# Editing a minibinder against a calcineurin-like phosphoesterase

The target is a calcineurin-like phosphoesterase domain-containing protein, or possibly one domain of it: MYDEFYANRQTWNGDKNMNNVYFCSDFHFCHDRDFIYKPRGFDSIYEMNEQIIKNFNEVVDWTDDLYILGDCFLNNNEEGMSYMRRLPGKKHIIWGNHDTVARQELMWLENFDCLGYAHRMRLNGYSLYLSHYPTLTANHDDDKPLKRKTVCLCGHSHVQDKFQDFDKGLIYHVELDAHNCYPVLFEDIIKDIKEKLHEKEN

The starting design is a 78-residue helical minibinder: GELEKKLEKIIEEAKEKVRKLAKELPEGSNKEIGNAVFVFFQERLFELAKEAPKSELERIREFKREKLEELKEELAKR

A model of the two together, with the target as the first chain:
Amino acid sequence: MYDEFYANRQTWNGDKNMNNVYFCSDFHFCHDRDFIYKPRGFDSIYEMNEQIIKNFNEVVDWTDDLYILGDCFLNNNEEGMSYMRRLPGKKHIIWGNHDTVARQELMWLENFDCLGYAHRMRLNGYSLYLSHYPTLTANHDDDKPLKRKTVCLCGHSHVQDKFQDFDKGLIYHVELDAHNCYPVLFEDIIKDIKEKLHEKEN
Amino acid sequence: GELEKKLEKIIEEAKEKVRKLAKELPEGSNKEIGNAVFVFFQERLFELAKEAPKSELERIREFKREKLEELKEELAKR
């Protein structure tokens, strides 16, 4: 068991680290409104908060990377931060519209990797643009292969669909609402995009 | 100095939590143990950071990155 754990060490940018990389957004911890928790299938904000924590701890290992694309918590900052602290993995945060300066400071003090309002990265040869808001990137030329395009990962809209404006660019939604309140594995994002591109070609 | 003593205490407490949970939980619980210990370690560093002068904050963040391998090694000893 231990040897298997260490034997799978590699990262998305060529390191020998075994970390999985997950994406999500829009926890809205402690946002005590029916229009938040009811569409997600919960009867209370407490039920929602606790189930999100259970889901993430079921999937994400403490050595994994978890990218959170904003709108982490509202209302009670101390309580909201307590839920953020219970999330597993190395947390990388992109700010959304509900992430006030006070909340940003709390997350920075918690030693989260605070990336600002937008972040560009490469992962396994793919180019990603991380933003809370859906964003059309510069590489929307239909004739280029996927590794030559930039994929926008985003949240904010609380949609259940994974794709937006697919004919105009690669905008993939990672908010909890689109993924049954689970984080999304990077490889599954790429698989979804490839399947969508194949469907378009046919 | 004083910061380094506090940081060393925190990592030793995290290692002890690994050992305690490893005794209490069945074999095959490494993910659960790792998640619990990582959360504990983050909480203790956050408590320290809240009270620390701004000049110490980057050292606290650096300490977290440095000590993840020690926690992996401690978990591996079970």

The site spans three parts of the target. One runs from the end of a helix (N57 to V59) into a loop bearing D61, W62 and T63. Another holds the helical R85 and R86, followed by P88 and K90. The third is a helical patch of L106, W108, L109 and E110, with N111 in the next loop. The binder faces them with helices 2 and 3.

Nothing here is measured in a lab: every structure and every outcome comes from computational prediction.

## 1. V39P

Binder V39, in helix 2, packs against target R85 and R86. Introduced into this binder, V39P is a predicted setback for binding, so the starting design stays.

The variant has no reliable pose from which to read contacts. Proline lacks a backbone NH and can bend a helix, which may be awkward in this particular sequence context.

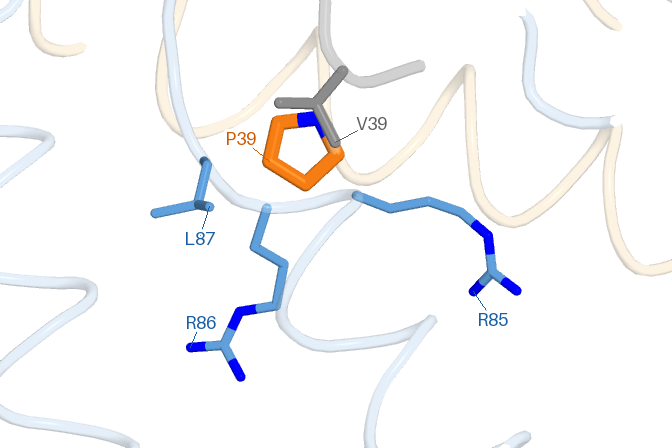
V39P near target R85, R86 and L87, with the old side chain gray, the new one orange and target residues blue. Each close-up shows one of several predicted models, with close polar atoms joined by dashes; the discussion ignores those that don't recur across predictions.

## 2. G34W + F38V + L68D

Binder F38 in helix 2 rests on target W62 and G89, while G34 (helix 2) and L68 (helix 3) only graze W62. In terms of predicted binding, the trio is a step backward and is dropped.

No trustworthy pose emerges. Added bulk, a lost ring and a new charge could each disturb the packing around target W62, but their effects cannot be separated.

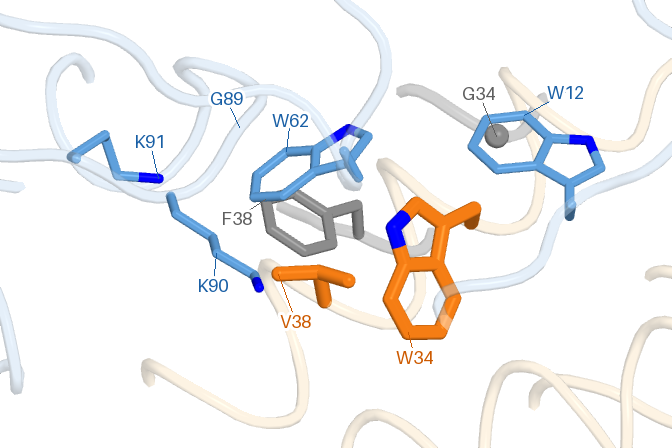
F38V and G34W with target W62, G89 and K90.

## 3. R61K + K64D + R65E

In helix 3, binder R61 hydrogen-bonds to the backbone of target W108 and F112 and packs on W108 and N111. Binder K64 lies against N111, and R65 has no steady partner. This variant is predicted to bind more avidly than the starting design and becomes the best design so far.

Binder K61 keeps the packing and the bond to target W108, D64 hydrogen-bonds to N111, and E65 brushes it. Some contacts fade elsewhere, including binder L57 on target L109. A carboxylate is a good acceptor for an asparagine amide, which may explain the gain, though the edits share the credit.

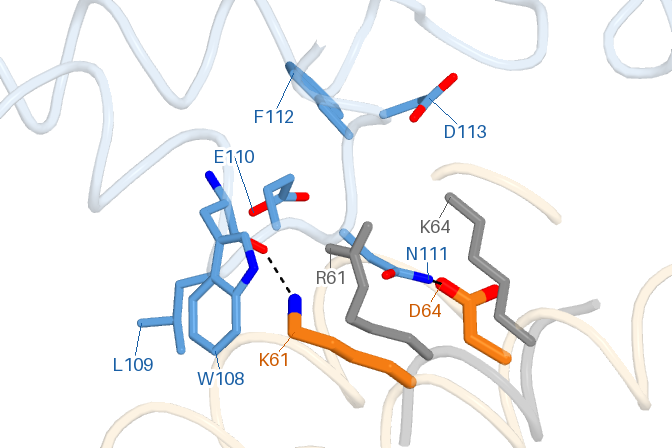
R61K and K64D beside target W108, N111 and F112.

## 4. L68F

Binder L68 now packs on target W62. The L68F variant's affinity is estimated to be higher than that of the best design so far, and the edit is kept.

F68 has the same partner. Its flat ring probably covers the tryptophan's broad indole better than a branched leucine does.

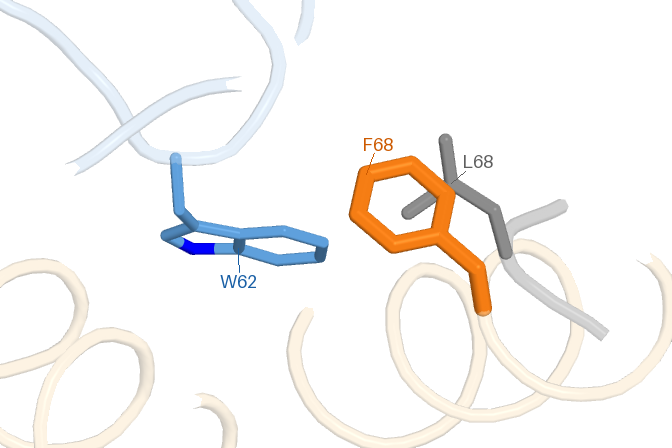
L68F next to target W62.

## 5. Q42A

Binder Q42, in helix 2, packs on target R85 and hydrogen-bonds to the backbone of E110. Here Q42A is a large predicted setback and is not kept.

A42 has no steady contact, and the binder shifts, with its K31 forming a salt bridge to target D61. The glutamine may help position this version of the binder, a job a methyl group does not take over.

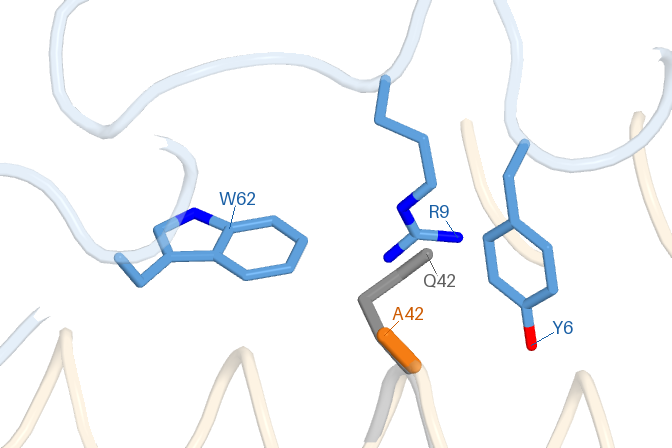
Q42A, with the earlier binder overlaid on the variant's pose and target Y6, R9 and W62 drawn.

## 6. K31W

Binder K31, early in helix 2, hydrogen-bonds to the backbone of target E58 and V59 and lies against D61. For predicted binding, K31W is a long step backward and is discarded.

The model cannot place this variant with confidence. Lysine's flexible, charged tip suits the free carbonyls at a helix end and the acidic residues nearby, and a rigid, neutral indole is probably a poor substitute.

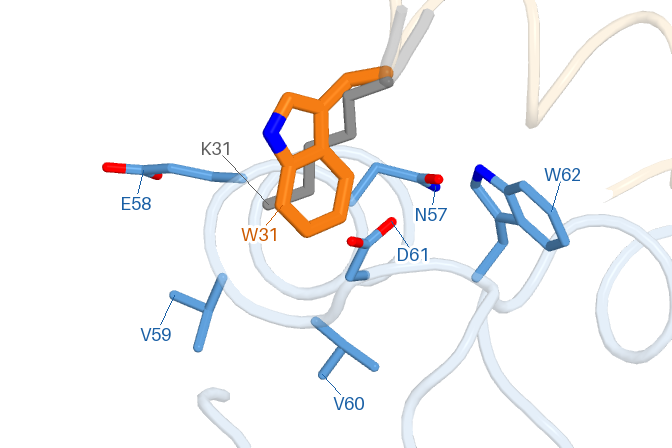
K31W overlaid on the earlier design's pose, near target E58, V59 and D61.

## 7. F38Y + V39P + E73T

Binder F38 packs on target W62 and V39 on R85 and R86, while E73 in helix 3 has no steady contact. The variant is expected to bind more avidly than the best design so far, and all three edits carry forward.

Y38 stays on target W62, P39 packs on R85, and T73 remains uninvolved. Binder L71 joins the packing on W62 and N35 gains a bond to the V60 backbone, while Q42 loses its bond to E110. These changes suggest a small reseating of the helices. V39P fared badly alone in the starting design, so its effect may depend on its surroundings.

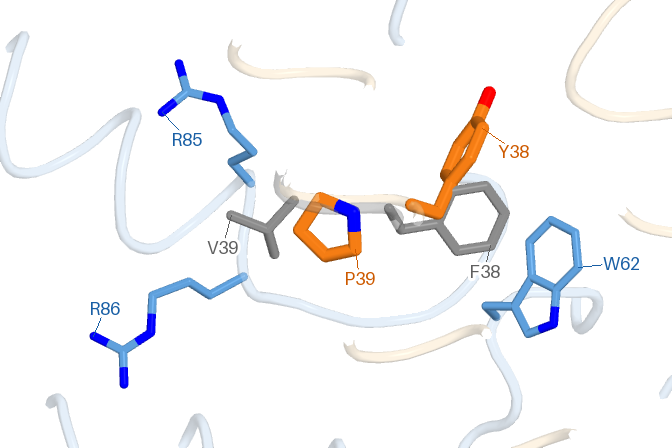
V39P and F38Y with target W62, R85 and R86.

## 8. Q42A

Binder Q42 now only skims target K91 and E110. On this background, the Q42A variant's affinity is estimated to be far lower than that of the best design so far, which stands.

There is no dependable pose, and the glutamine's faint contacts do not explain so large a loss.

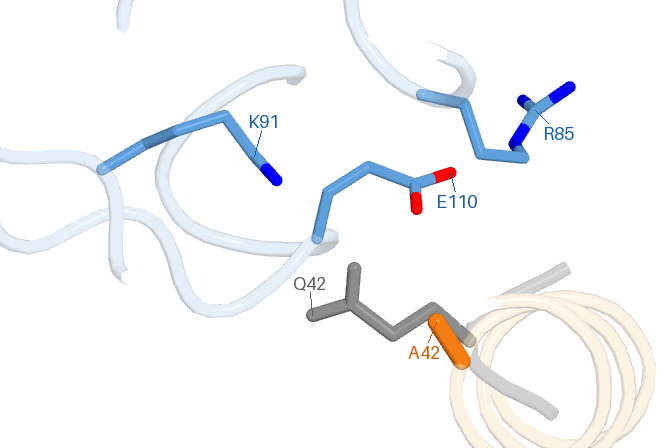
Q42A near target R85, K91 and E110.

## 9. N30D

Binder N30, at the start of helix 2, has only glancing contact with target W62. N30D is predicted to be a neutral change for binding and is not adopted.

D30 grazes W62 just as lightly, so this edge position seems indifferent to the added charge.

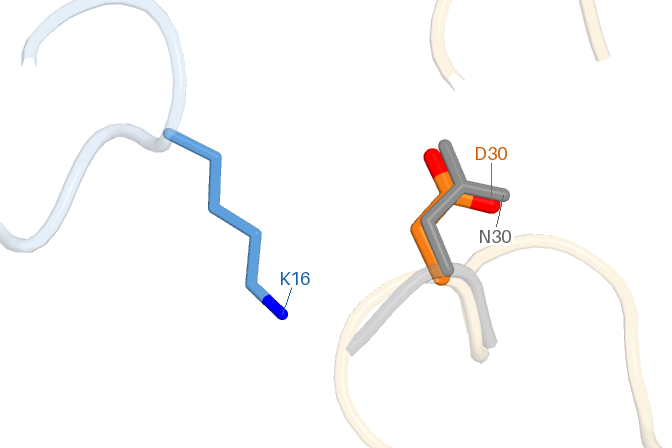
N30D with target K16.

## 10. N30D + K61R + E65D

Binder N30 skims target W62. Binder K61 bonds to the W108 backbone and packs on W108 and N111, and E65 now hydrogen-bonds to N111. In predicted binding, this set falls behind the best design so far and is left out.

Binder R61 adds hydrogen bonds to target N111, while D30 and D65 keep their predecessors' contacts. Target R85 trades binder P39 for F46. N30D was neutral alone, so suspicion falls on the other edits, but the contacts give no clear cause. Extra hydrogen bonds need not improve a design.

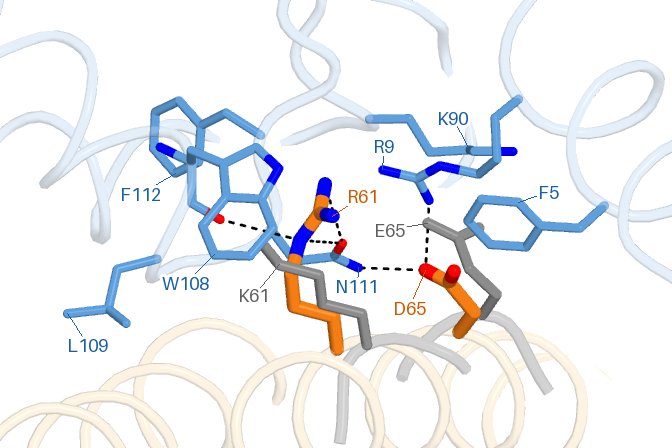
K61R and E65D with target K90, W108 and N111.

## 11. N35W + Q42I + L57F

Binder N35, in helix 2, hydrogen-bonds to target N57 and the backbone of V60 and W62. Binder Q42 skims K91 and E110, and L57 in helix 3 packs on W108 and L109. The variant is predicted to bind far less avidly than the best design so far and is dropped.

It has no reliable pose. Losing the small amide at binder position 35, which can both donate and accept hydrogen bonds, is a plausible cause, although the other edits may contribute.

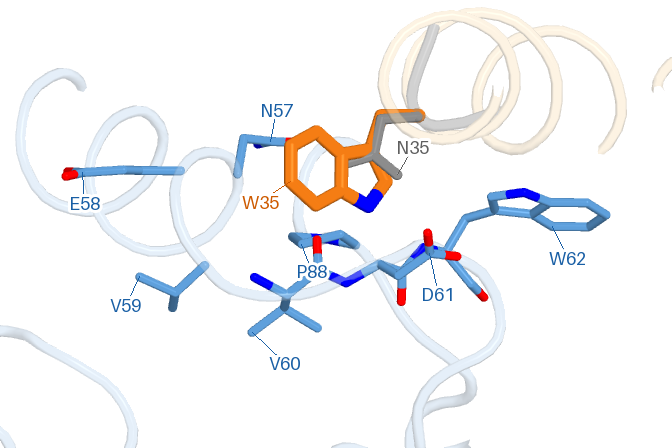
N35W overlaid on the earlier design's pose, near target N57, V60 and W62.

## 12. K61W + E65D + R78D

Binder K61 engages target W108 and N111, E65 bonds to N111, and the terminal R78 has no steady partner. Estimated affinity is far below that of the best design so far, so none is kept.

The placement is uncertain. Lysine and arginine at binder position 61 both reach the target W108 backbone, and tryptophan may be too bulky and stiff to do so. That edit is not isolated, however.

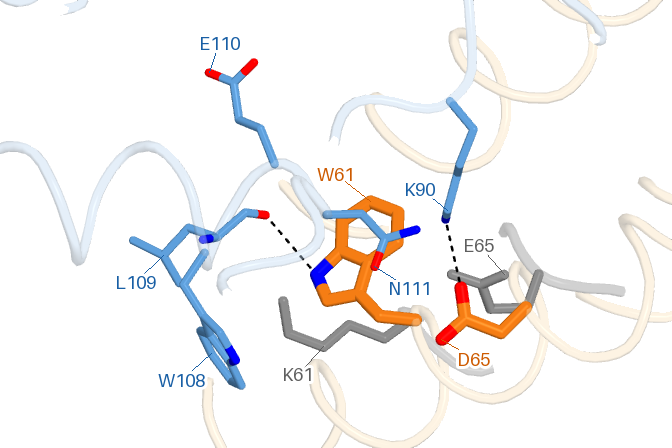
K61W and E65D beside target W108, E110 and N111.

## 13. K31R + L75F + R78H

Binder K31 bonds to the backbone of target E58 and packs on D61, L75 in helix 3 rests on W62, and R78 is free. Together these edits are a large predicted setback and are discarded.

R31 keeps the bond but packs on target E58 and V59 instead of D61. F75 stays on W62, and H78 makes no steady contact. The larger side chains may fit less well, but such modest contact changes hardly explain the size of the loss.

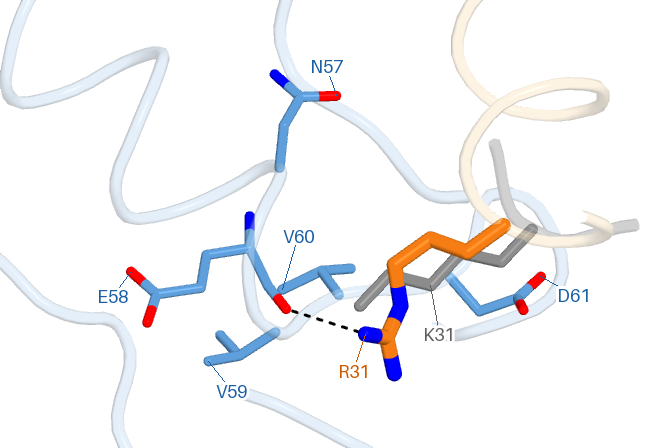
K31R with target E58, V59 and D61.

## 14. K31R + F68M + L71Q

Binder K31 meets target E58 and D61. In helix 3, F68 packs on W62 and T63, and L71 on W62. In terms of predicted binding, the set is a long step backward and goes no further.

The binder adopts a different pose. R31 bonds to the backbone of target M18 and forms salt bridges with target D61 and D64, while M68 and Q71 have no steady contacts. The new salt bridges apparently cannot make up for the lost packing on W62.

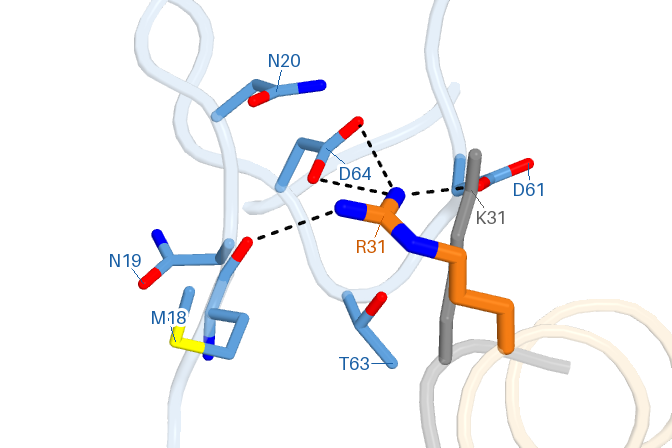
K31R, with the earlier binder overlaid on the variant's pose, near target M18, D61 and D64.

## 15. Q42N + K72T + L75W

Binder Q42 grazes target K91 and E110. In helix 3, K72 lies across W62 and T63, and L75 packs on W62. The variant is expected to bind much less avidly than the best design so far and is set aside.

No credible pose is found. Threonine lacks lysine's long hydrocarbon stem and tryptophan may crowd target W62, though Q42N could also matter.

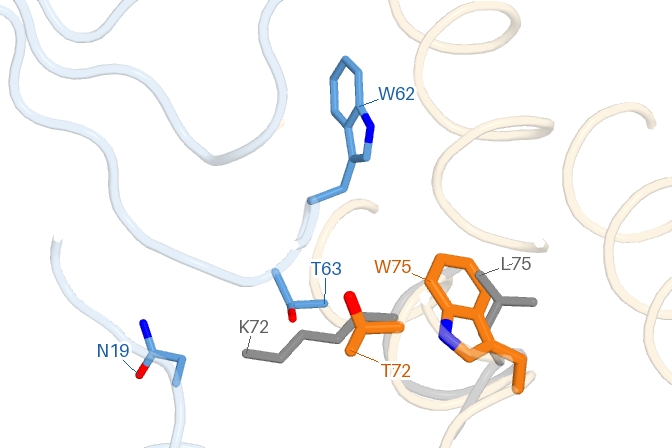
K72T and L75W near target N19, W62 and T63.

## 16. K31Y + N35F + A49F

Binder K31 and N35 supply hydrogen bonds along the target's N57 to W62 stretch, and A49 in helix 2 packs on L109. The variant's estimated affinity is far lower than that of the best design so far, which is retained.

The model cannot settle on a placement. Aromatic rings probably serve the target's exposed backbone poorly, and F49 may not fit where a methyl group sat.

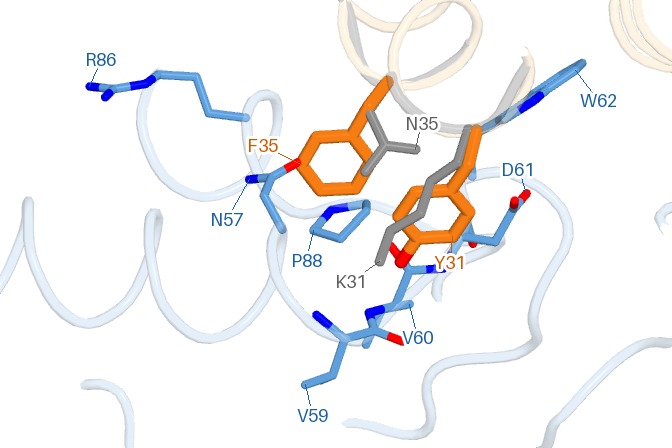
N35F and K31Y overlaid on the earlier design's pose, near target N57, V60, D61 and W62.

## 17. K67G

Binder K67, in helix 3, has no steady contact with the target. K67G is a predicted improvement for binding and is carried forward.

G67 has none either. Binder K61 gains a backbone hydrogen bond with target N111 and F68 reaches K90, while L57 leaves L109. The effect is presumably indirect, with glycine perhaps letting helix 3 settle differently.

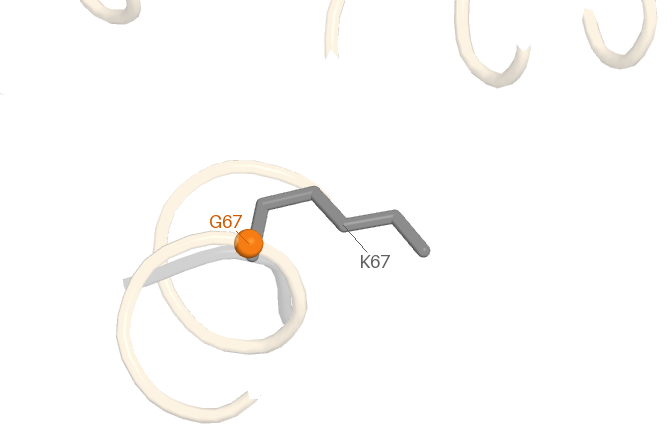
K67G, with no target residue close enough to draw.

## 18. V18I + G28A + Q42A

Binder V18 in helix 1 and G28 in the following loop have no steady target contacts, and Q42 skims K91 and E110. In predicted binding, this set improves on the best design so far and is kept.

I18 and A28 remain off the interface, A42 packs on target R85, and binder L57 regains L109. Q42A alone was twice a large predicted loss, so its partners here, or the earlier K67G, may reshape the binder enough to accommodate alanine. No variant separates these possibilities.

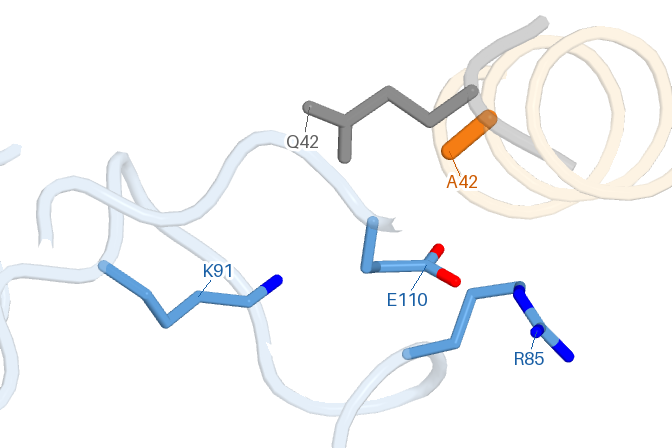
Q42A with target R85, K91 and E110.

## The final design and what the target wants

Variant 18 is the best overall, with a confidently modelled interface and much better predicted binding than the start. It carries V18I + G28A + F38Y + V39P + Q42A + R61K + K64D + R65E + K67G + L68F + E73T.

Its sequence is: GELEKKLEKIIEEAKEKIRKLAKELPEASNKEIGNAVYPFFAERLFELAKEAPKSELERIKEFDEEGFEELKTELAKR

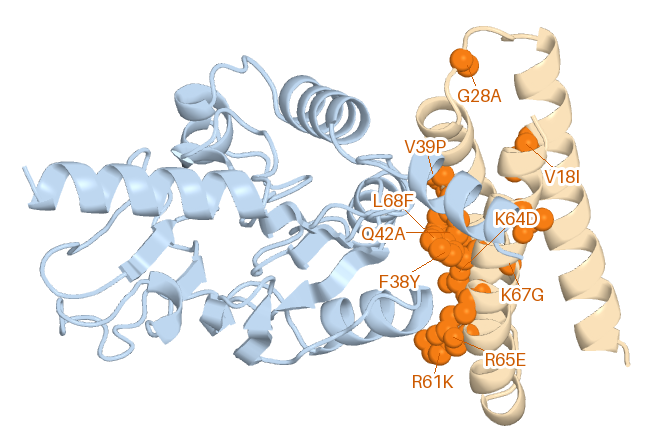
The final complex, with the target pale blue, the binder pale orange and side chains that differ from the start as orange spheres.

The predictions favor surrounding target W62 with rings and hydrocarbon, supplied by binder Y38, F68, L71, L75 and the stem of K72. The evidence is cleanest for phenylalanine at 68. Variants that put polar residues at 68 or 71, or larger ones at 75, lose ground, always alongside other edits.

Along the target's N57 to W62 backbone, they favor lysine at binder position 31 and asparagine at 35. Every variant replacing either fares much worse, even with arginine at 31.

Around target W108 and N111, they favor lysine at binder position 61 with acidic residues at 64 and 65, while F46, A49 and L57 cover the hydrophobic patch around target L109. Against target R85 and R86, compact P39 and A42 pack beside E43, but both edits succeed only in combination and should not be copied in isolation.

Overall, the predictions argue against replacing the hydrogen-bonding anchors with bulky aromatics and against thinning the cover on target W62. They also favor rechecking an edit whenever the rest of the binder changes, even at positions that never touch the target.